How does a small protein hold on to a surface where greasy side chains lie right beside charged ones? This site on the E3 ubiquitin-protein ligase RNF180, from chalcid wasps, posed that problem: one helix mixed leucines with arginines, and the neighbouring loops set aromatic rings among acids and polar groups.

The target sequence was: MPAKVSFRETRLRHYIALLKIYLPRSRAILVIKLRCTQITEIKCKRCRTMLFTEEASPSLTAHGQAIGVGARNTRCNSDVPEDCLFLAEDSMPDWIHEVVDRENWTKGKLHCPLCHARIGTFDFVSSKKCHCGEYVPPPIRITYSKIDVPHR

The starting design, a 91-residue minibinder, was: GKKYLKIKELLKIMKEVFKEFIGDELGKELDELLEVFKENFPEELSKEEIKIIMRKFARAFIAINKGEENLEELVKKFHKKLKKKVKKALQ

This is the structural model for those sequences.
Amino acid sequence: MPAKVSFRETRLRHYIALLKIYLPRSRAILVIKLRCTQITEIKCKRCRTMLFTEEASPSLTAHGQAIGVGARNTRCNSDVPEDCLFLAEDSMPDWIHEVVDRENWTKGKLHCPLCHARIGTFDFVSSKKCHCGEYVPPPIRITYSKIDVPHR
Amino acid sequence: GKKYLKIKELLKIMKEVFKEFIGDELGKELDELLEVFKENFPEELSKEEIKIIMRKFARAFIAINKGEENLEELVKKFHKKLKKKVKKALQ
């Protein structure tokens, strides 16, 4: 039986390792966002305001995998369609960052910044797994029925 | 209005707040985390860079306390305290 290792120590070391990988990637994504000349805009279904771009805020599956152009977003790689897309912390748009900061990185609802229609949710504190039980989904959930995704 | 904040000042605040919530038992790991920020950011920080660092620090706190009873309240208190001290340092 393992000694009582501090779970906090183990988790912090794991986070540090991930941060060393992701922190340079987050800066690279920011540079791409500033220089991209081909922009795929995701818009609010109700008011058509731009919510984010695929280039700056890649859409992810519940398993954290990028959804390719023309690819289906399915539940846990099954044939069942997913009802939402996910965004990573490292690439969430500024208006979502502002809401998350205001809610002190816990959880809450996301509303369109212009028309206030409900767009999705965020949750940084839950350990609830995806449908297959293997993964905790990315923290930002955007509901497909509330947005317009071009070419999908 | 903007002020710059030196990274050493921000890291000192982050260390103080972390210790208030976690104590001293993770000192080596905390120092390693703070060094990652120091290695990836300039000596003088813009407001946007300060926000990025604070976001990542909040995520570290969440990761450390995953599964704790009252995690949501704990994370809220931690982040509020950090924001308050950083805001005071920018005055």

Every structure here was computed, and every effect on binding was judged from a predicted interface rather than measured. Each mutant was made from the running best, initially the starting design. Residues belong to the binder unless I assign them to the target.

We began with K66->G, and the computed call was about the same binding. This loop residue hydrogen-bonded to target R11 through the backbone, a bond that survived with glycine, which may explain the tolerance. The starting design stayed in place.

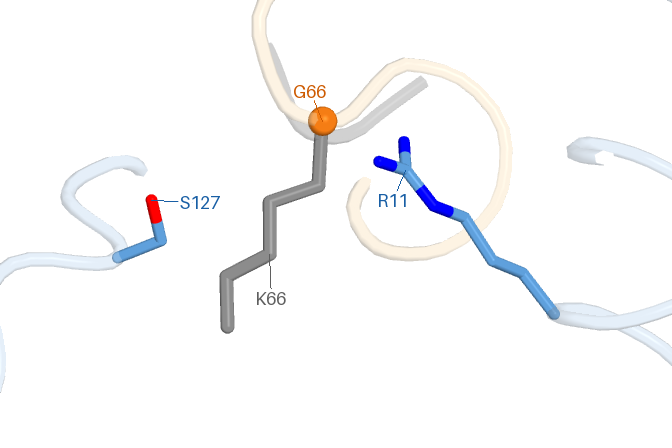
K66->G near target R11 and S127, with the old side chain gray, the new residue orange and target residues blue. Dashes in these pictures mark polar contacts in a single prediction; the text follows the consensus of the predictions, so the two can differ.

With K80->Q and K83->Q, the predicted grip neither tightened nor loosened appreciably. On helix 4, Q80 still rested against target N104, while Q83 gave up the lysine's hydrogen bonds to target N104 and the backbone of target D101. Those bonds seemed dispensable, but neither edit was kept.

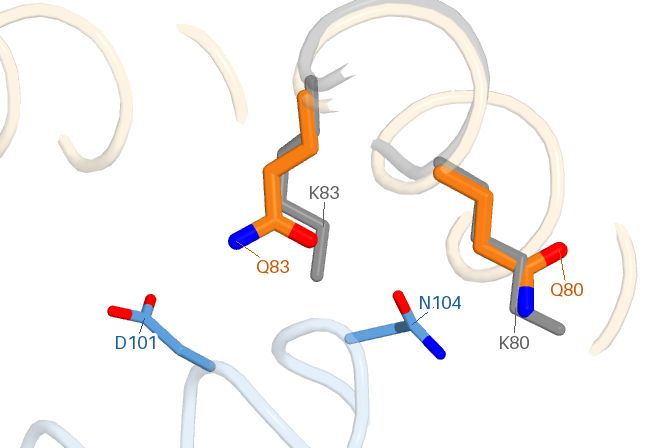
K80->Q and K83->Q beside target D101 and N104.

The bottom line on L33->F with I64->D was far poorer predicted binding. L33, on helix 2, had touched target I16, and I64, on helix 3, target R8 and L12. The mutant could not be placed reliably. A bulky ring or a charge beside a leucine could each have been responsible, and both were dropped.

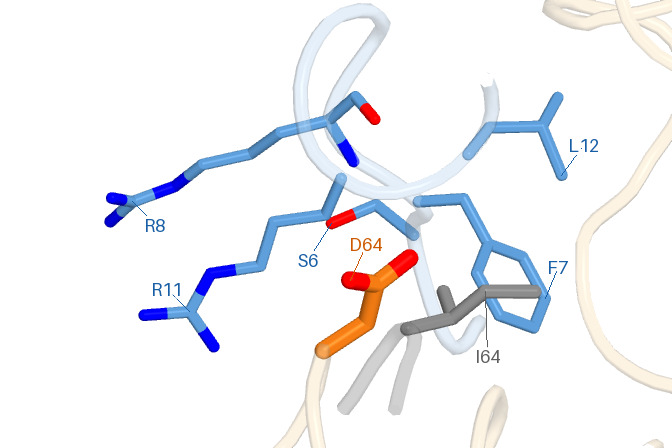
I64->D near target R8, R11 and L12.

In silico, the affinity of the V36->N, I64->M mutant declined relative to the running best. V36 had leaned from helix 2 onto target K20. With no trustworthy model of the new complex, I could only suspect the added polarity at 36 or the longer, more flexible chain at 64.

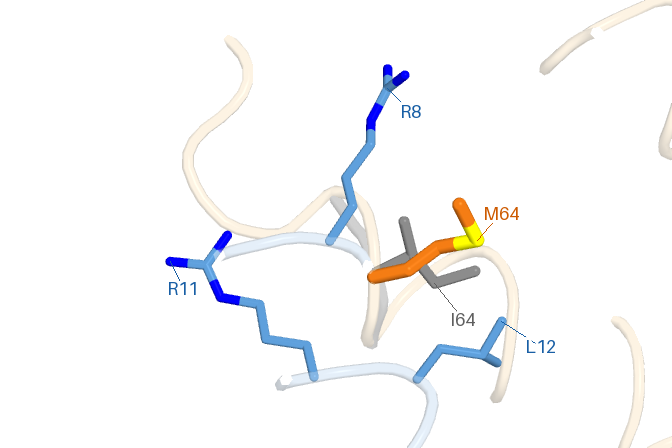
I64->M with target R8, R11 and L12.

In the N40->Y, N65->E mutant, predicted recognition of the target was far poorer. N40, on helix 2, had contacted target L23 and made a backbone hydrogen bond to target R27; N65, on helix 3, had hydrogen-bonded to target R8. The new arrangement was too uncertain to show which replacement mattered.

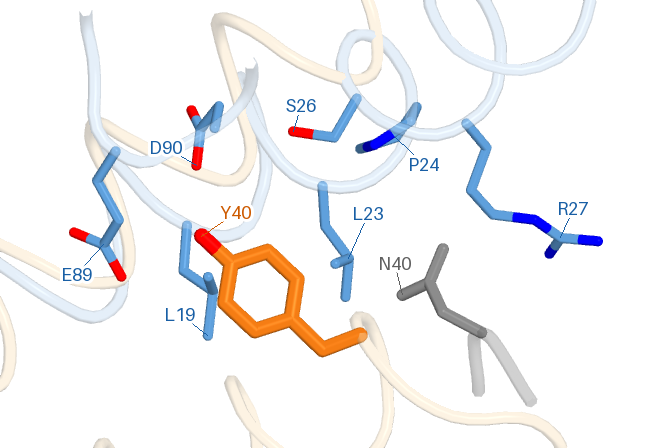
N40->Y, laid onto the earlier design's pose, near target L23, P24 and R27.

For V36->P with K66->R, the computed call was worse binding, and no dependable placement emerged. Proline lacks the amide hydrogen that a helix uses, so it may have distorted helix 2 opposite target K20, although this pairing could not separate its effect from that of the loop arginine.

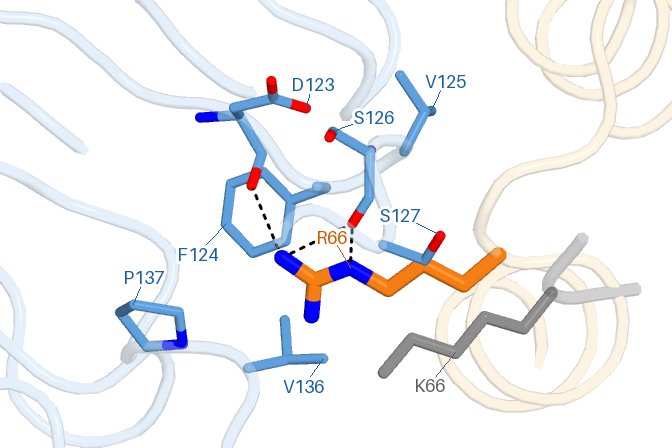
K66->R near target F124, V125, S127 and V136.

The modelled grip of the R55->Y, K66->W mutant loosened greatly. R55, on helix 3, had hydrogen-bonded to target H97 and lain against target W105. Two flexible cations became bulky rings, perhaps too awkward to accommodate, but their positions could not be established.

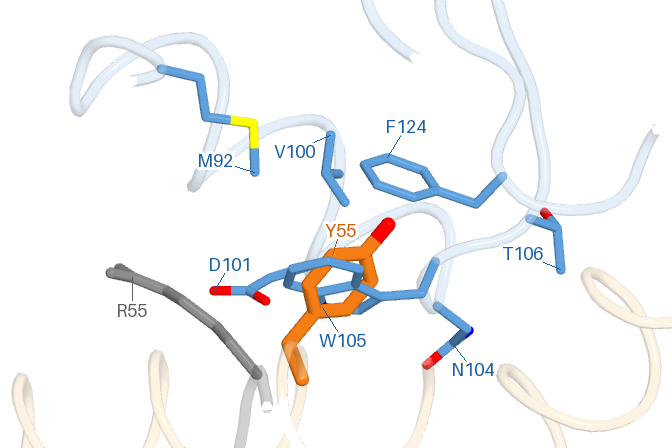
R55->Y, superimposed on the earlier design's pose, near target D101, N104 and W105.

For E29->L with K76->Y, the bottom line was predicted binding essentially unaffected. On helix 2, leucine removed an acid close to target E9 and reached target I16, but surrendered a salt bridge to target R13, possibly an even trade. On helix 4, Y76 met target N104 as lysine had. The starting design remained the running best.

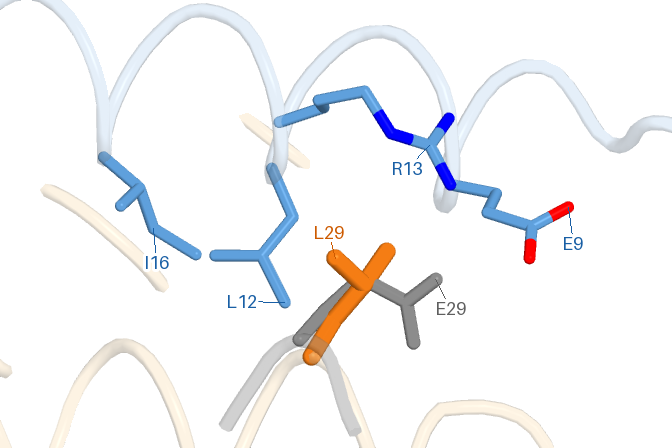
E29->L among target E9, L12, R13 and I16.

In silico, the affinity of the K56->F, A63->W mutant fell below that of the running best. On helix 3, K56 had formed salt bridges with target E89 and D90, while A63 had only grazed target R11. Phenylalanine could not pair with those acids, and tryptophan may have lacked room, but the modelled complex was too unreliable to confirm either idea.

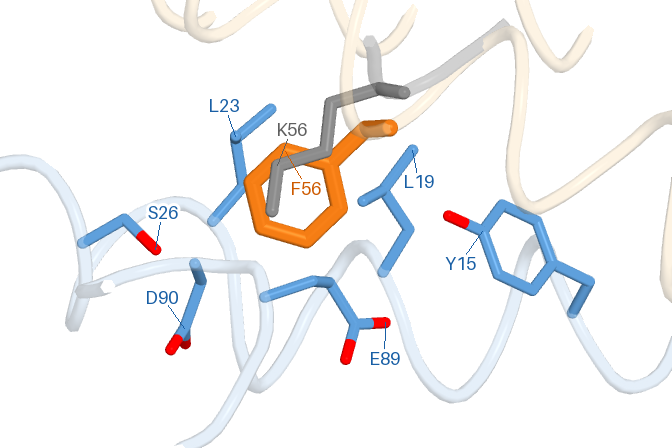
K56->F near target Y15, L19, E89 and D90.

In the R59->M mutant, predicted recognition of the target improved over the running best. From helix 3, arginine had formed a salt bridge with target E89 while sitting among target Y15, W105 and F124. Methionine kept all those neighbours without the charge, and R55 lost its hydrogen bond to target H97. The aromatic pocket apparently preferred a flexible, nonpolar occupant that cost less to take out of water. This edit was carried forward.

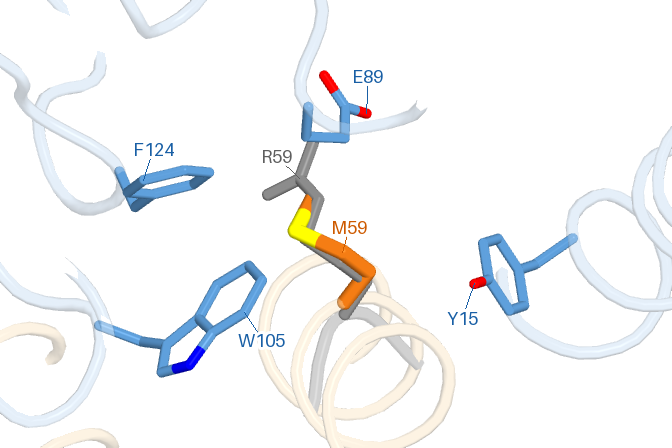
R59->M among target Y15, E89, W105 and F124.

For A63->V with K66->R, the computed call was better binding. Valine, like alanine, only brushed target R11. R66 retained the backbone hydrogen bond to that residue and exchanged a hydrogen bond to the backbone of target F124 for contact with target S127. Elsewhere, R55 regained its bond to target H97, and H79 lost one to target N104. These small shifts did not clearly explain the gain, and neither edit could be credited alone. Both joined M59 in the running best.

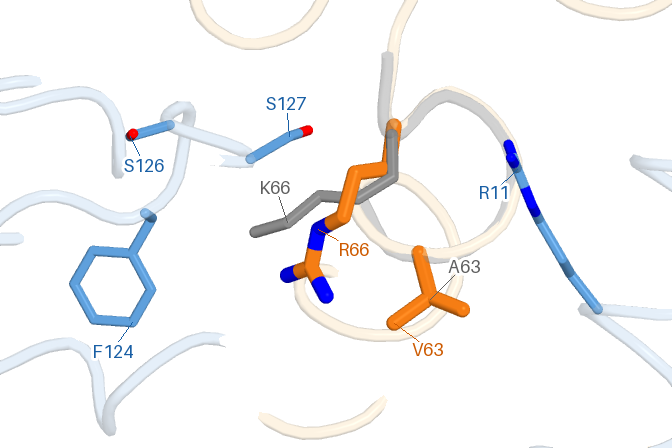
K66->R and A63->V near target R11, F124, S126 and S127.

The predicted grip of the K56->Y, I64->L mutant loosened. Tyrosine preserved the lysine's contacts with target Y15 and L19 and extended to target L23 and D90. Leucine still lay against target R8 and L12, but target R8 lost both its contact with L26 and its hydrogen bond with N65. The cost may have come from that disturbance, or from removing a positive charge near the target's acids. Neither edit was retained.

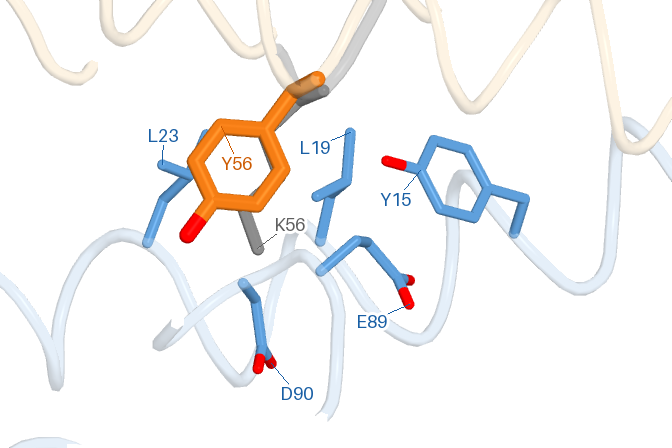
K56->Y with target Y15, L19, L23, E89 and D90.

The bottom line on A58->L with L71->A was improved predicted binding. On helix 3, leucine offered target W105 a larger nonpolar partner than alanine had, while on helix 4, A71 almost let go of target V125. V63 also settled against target Y15 and gained a backbone hydrogen bond to target R11. Covering the tryptophan more fully may have helped, as may the room freed at 71. The two edits went forward together.

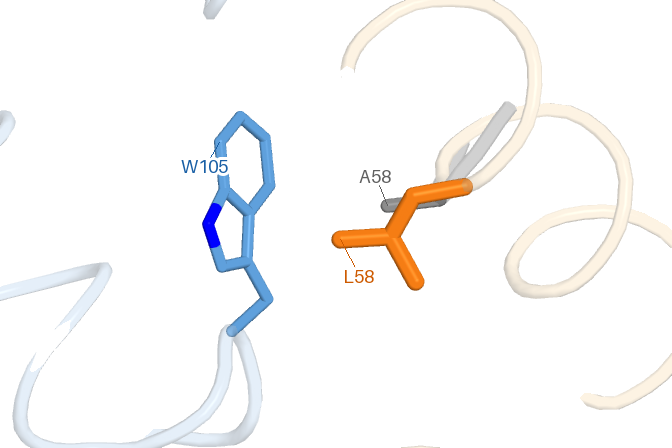
A58->L beside target W105.

In silico, the affinity of the E29->L, I64->P mutant was roughly on par with the running best. Leucine again removed the acid near target E9, and it added contacts with target R13 and I16. Proline touched target R8 and L12 as isoleucine had, and was perhaps tolerated because it sat near the end of helix 3. Meanwhile R55 parted from target H97, and V63 from target Y15, so gains and losses may have cancelled. The running best was unchanged.

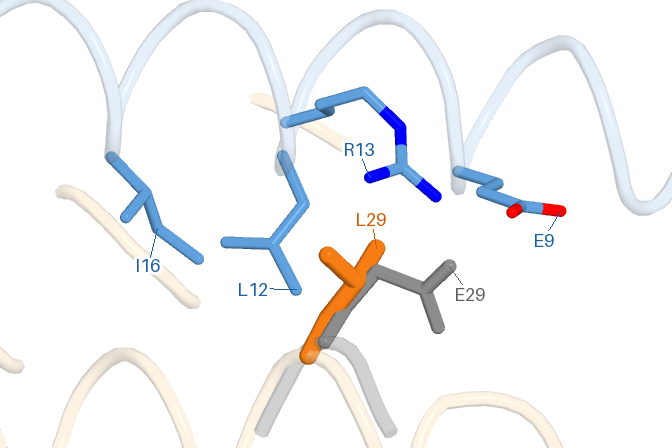
E29->L alongside target E9, L12, R13 and I16.

In the K76->L, H79->Q mutant, computed recognition of the target was far poorer than in the running best. From helix 4, H79 had lain against target D101, N104 and W105 and hydrogen-bonded to that asparagine. Glutamine merely touched target N104, while L76 reached target N104 and T106. I suspected the loss of the histidine ring, since an earlier mutant had tolerated tyrosine at 76, but neither edit was tested alone. Both were discarded.

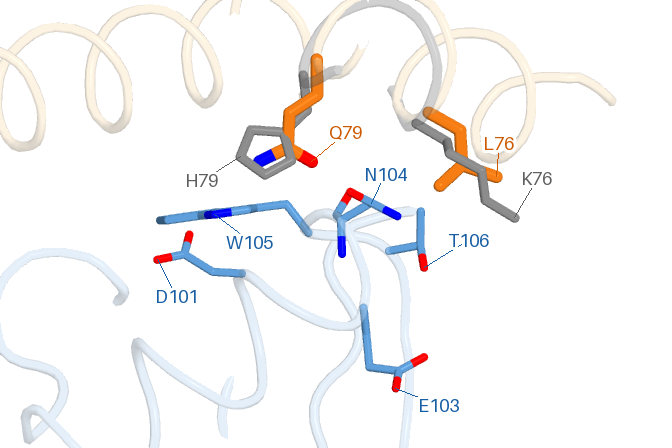
H79->Q and K76->L near target D101, N104, W105 and T106.

For G67->A with E72->D, the computed call was far worse binding. In the loop, alanine kept the glycine's backbone-to-backbone hydrogen bond with target V125. On helix 4, aspartate kept the salt bridge to target K107, though the shorter chain no longer lay along that lysine. The contacts hardly accounted for so large a drop. The loop may have needed a backbone shape that glycine adopts most easily, or the acid may have needed its full reach.

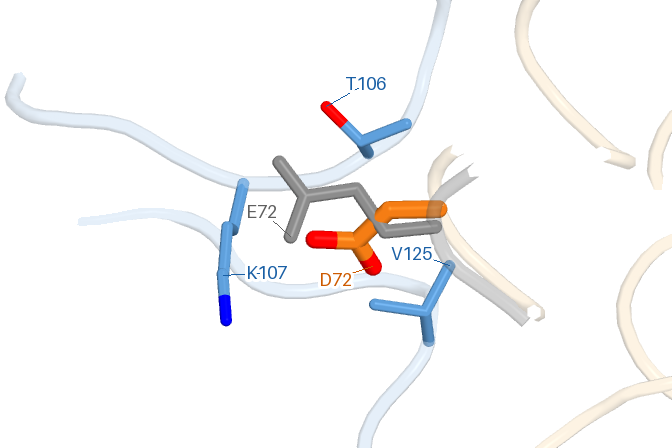
E72->D near target T106, K107 and V125.

The modelled grip of the E29->W, M59->S mutant loosened sharply. Tryptophan hydrogen-bonded to target E9 and spread over target L12, R13 and I16. Serine hydrogen-bonded to target E89 but fell short of target W105 and F124, and E72 lost its salt bridge to target K107. A partly emptied aromatic pocket seemed the likeliest cause, although the bulk at 29 could have contributed. The running best kept E29 and M59.

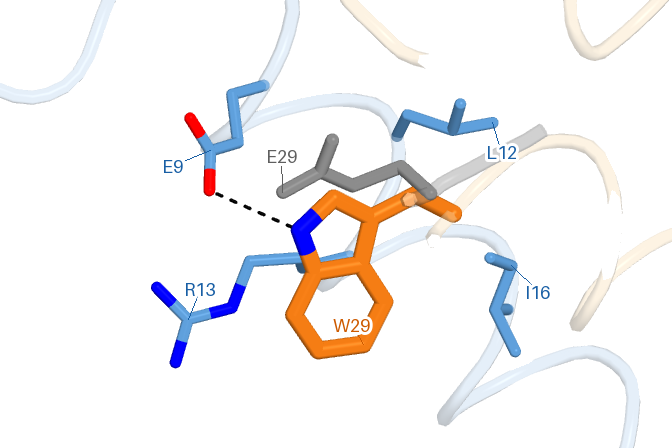
E29->W with target E9, L12, R13 and I16.

The bottom line on N40->T with G67->D was poorer predicted binding. Threonine stayed on target L23 and added target P24 and R25. Aspartate preserved the backbone bond with target V125 and gained a salt bridge to target R11 and hydrogen bonds to target S127. Those added contacts did not explain the decline. Possibly the loop was strained without glycine, or burying an acid cost more than its new bonds repaid. Neither edit was kept.

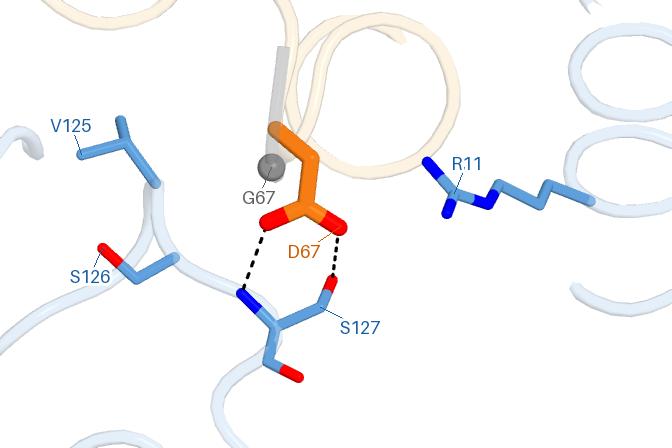
G67->D among target R11, V125, S126 and S127.

The best design overall carried A58->L, R59->M, A63->V, K66->R and L71->A. It was predicted to bind far better than the starting design, and its interface was modelled with confidence.

Its sequence was: GKKYLKIKELLKIMKEVFKEFIGDELGKELDELLEVFKENFPEELSKEEIKIIMRKFLMAFIVINRGEENAEELVKKFHKKLKKKVKKALQ

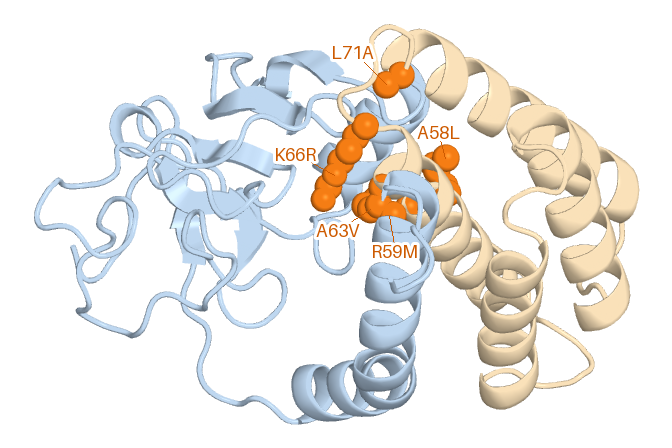
The whole final complex, with the target pale blue, the binder pale orange and the side chains that differ from the start as orange spheres.

So what did this target want from a binder? The predictions favored a nonpolar centre on helix 3, with methionine at 59 among target Y15, W105 and F124, flanked by L58, I62 and V63. Only methionine's benefit was shown in isolation; L58 arrived with a small residue at 71, and V63 with arginine at 66. Along the target's helix, the favored design kept hydrophobic L33, F37 and I64 against target I16, L19 and L12, respectively.

Around that centre, the predictions favored retaining the polar partners: R55 at target H97, K56 near the target's acids, N65 at target R8, glutamate at 72 for target K107, and histidine at 79 against target N104 and W105. They also favored glycine at 67, beside the backbone of target V125. These preferences rested on paired edits, so each remained tentative, while positions 80 and 83 appeared forgiving. With the same caution, the predictions argued against a small polar residue at 59, an acid at 64, proline within helix 2, and new aromatic rings at 55, 56, 63 or 66. Extra salt bridges and hydrogen bonds were no guarantee of better predicted binding, and the most clearly attributable gain came from giving up a salt bridge to put a nonpolar chain among the target's rings.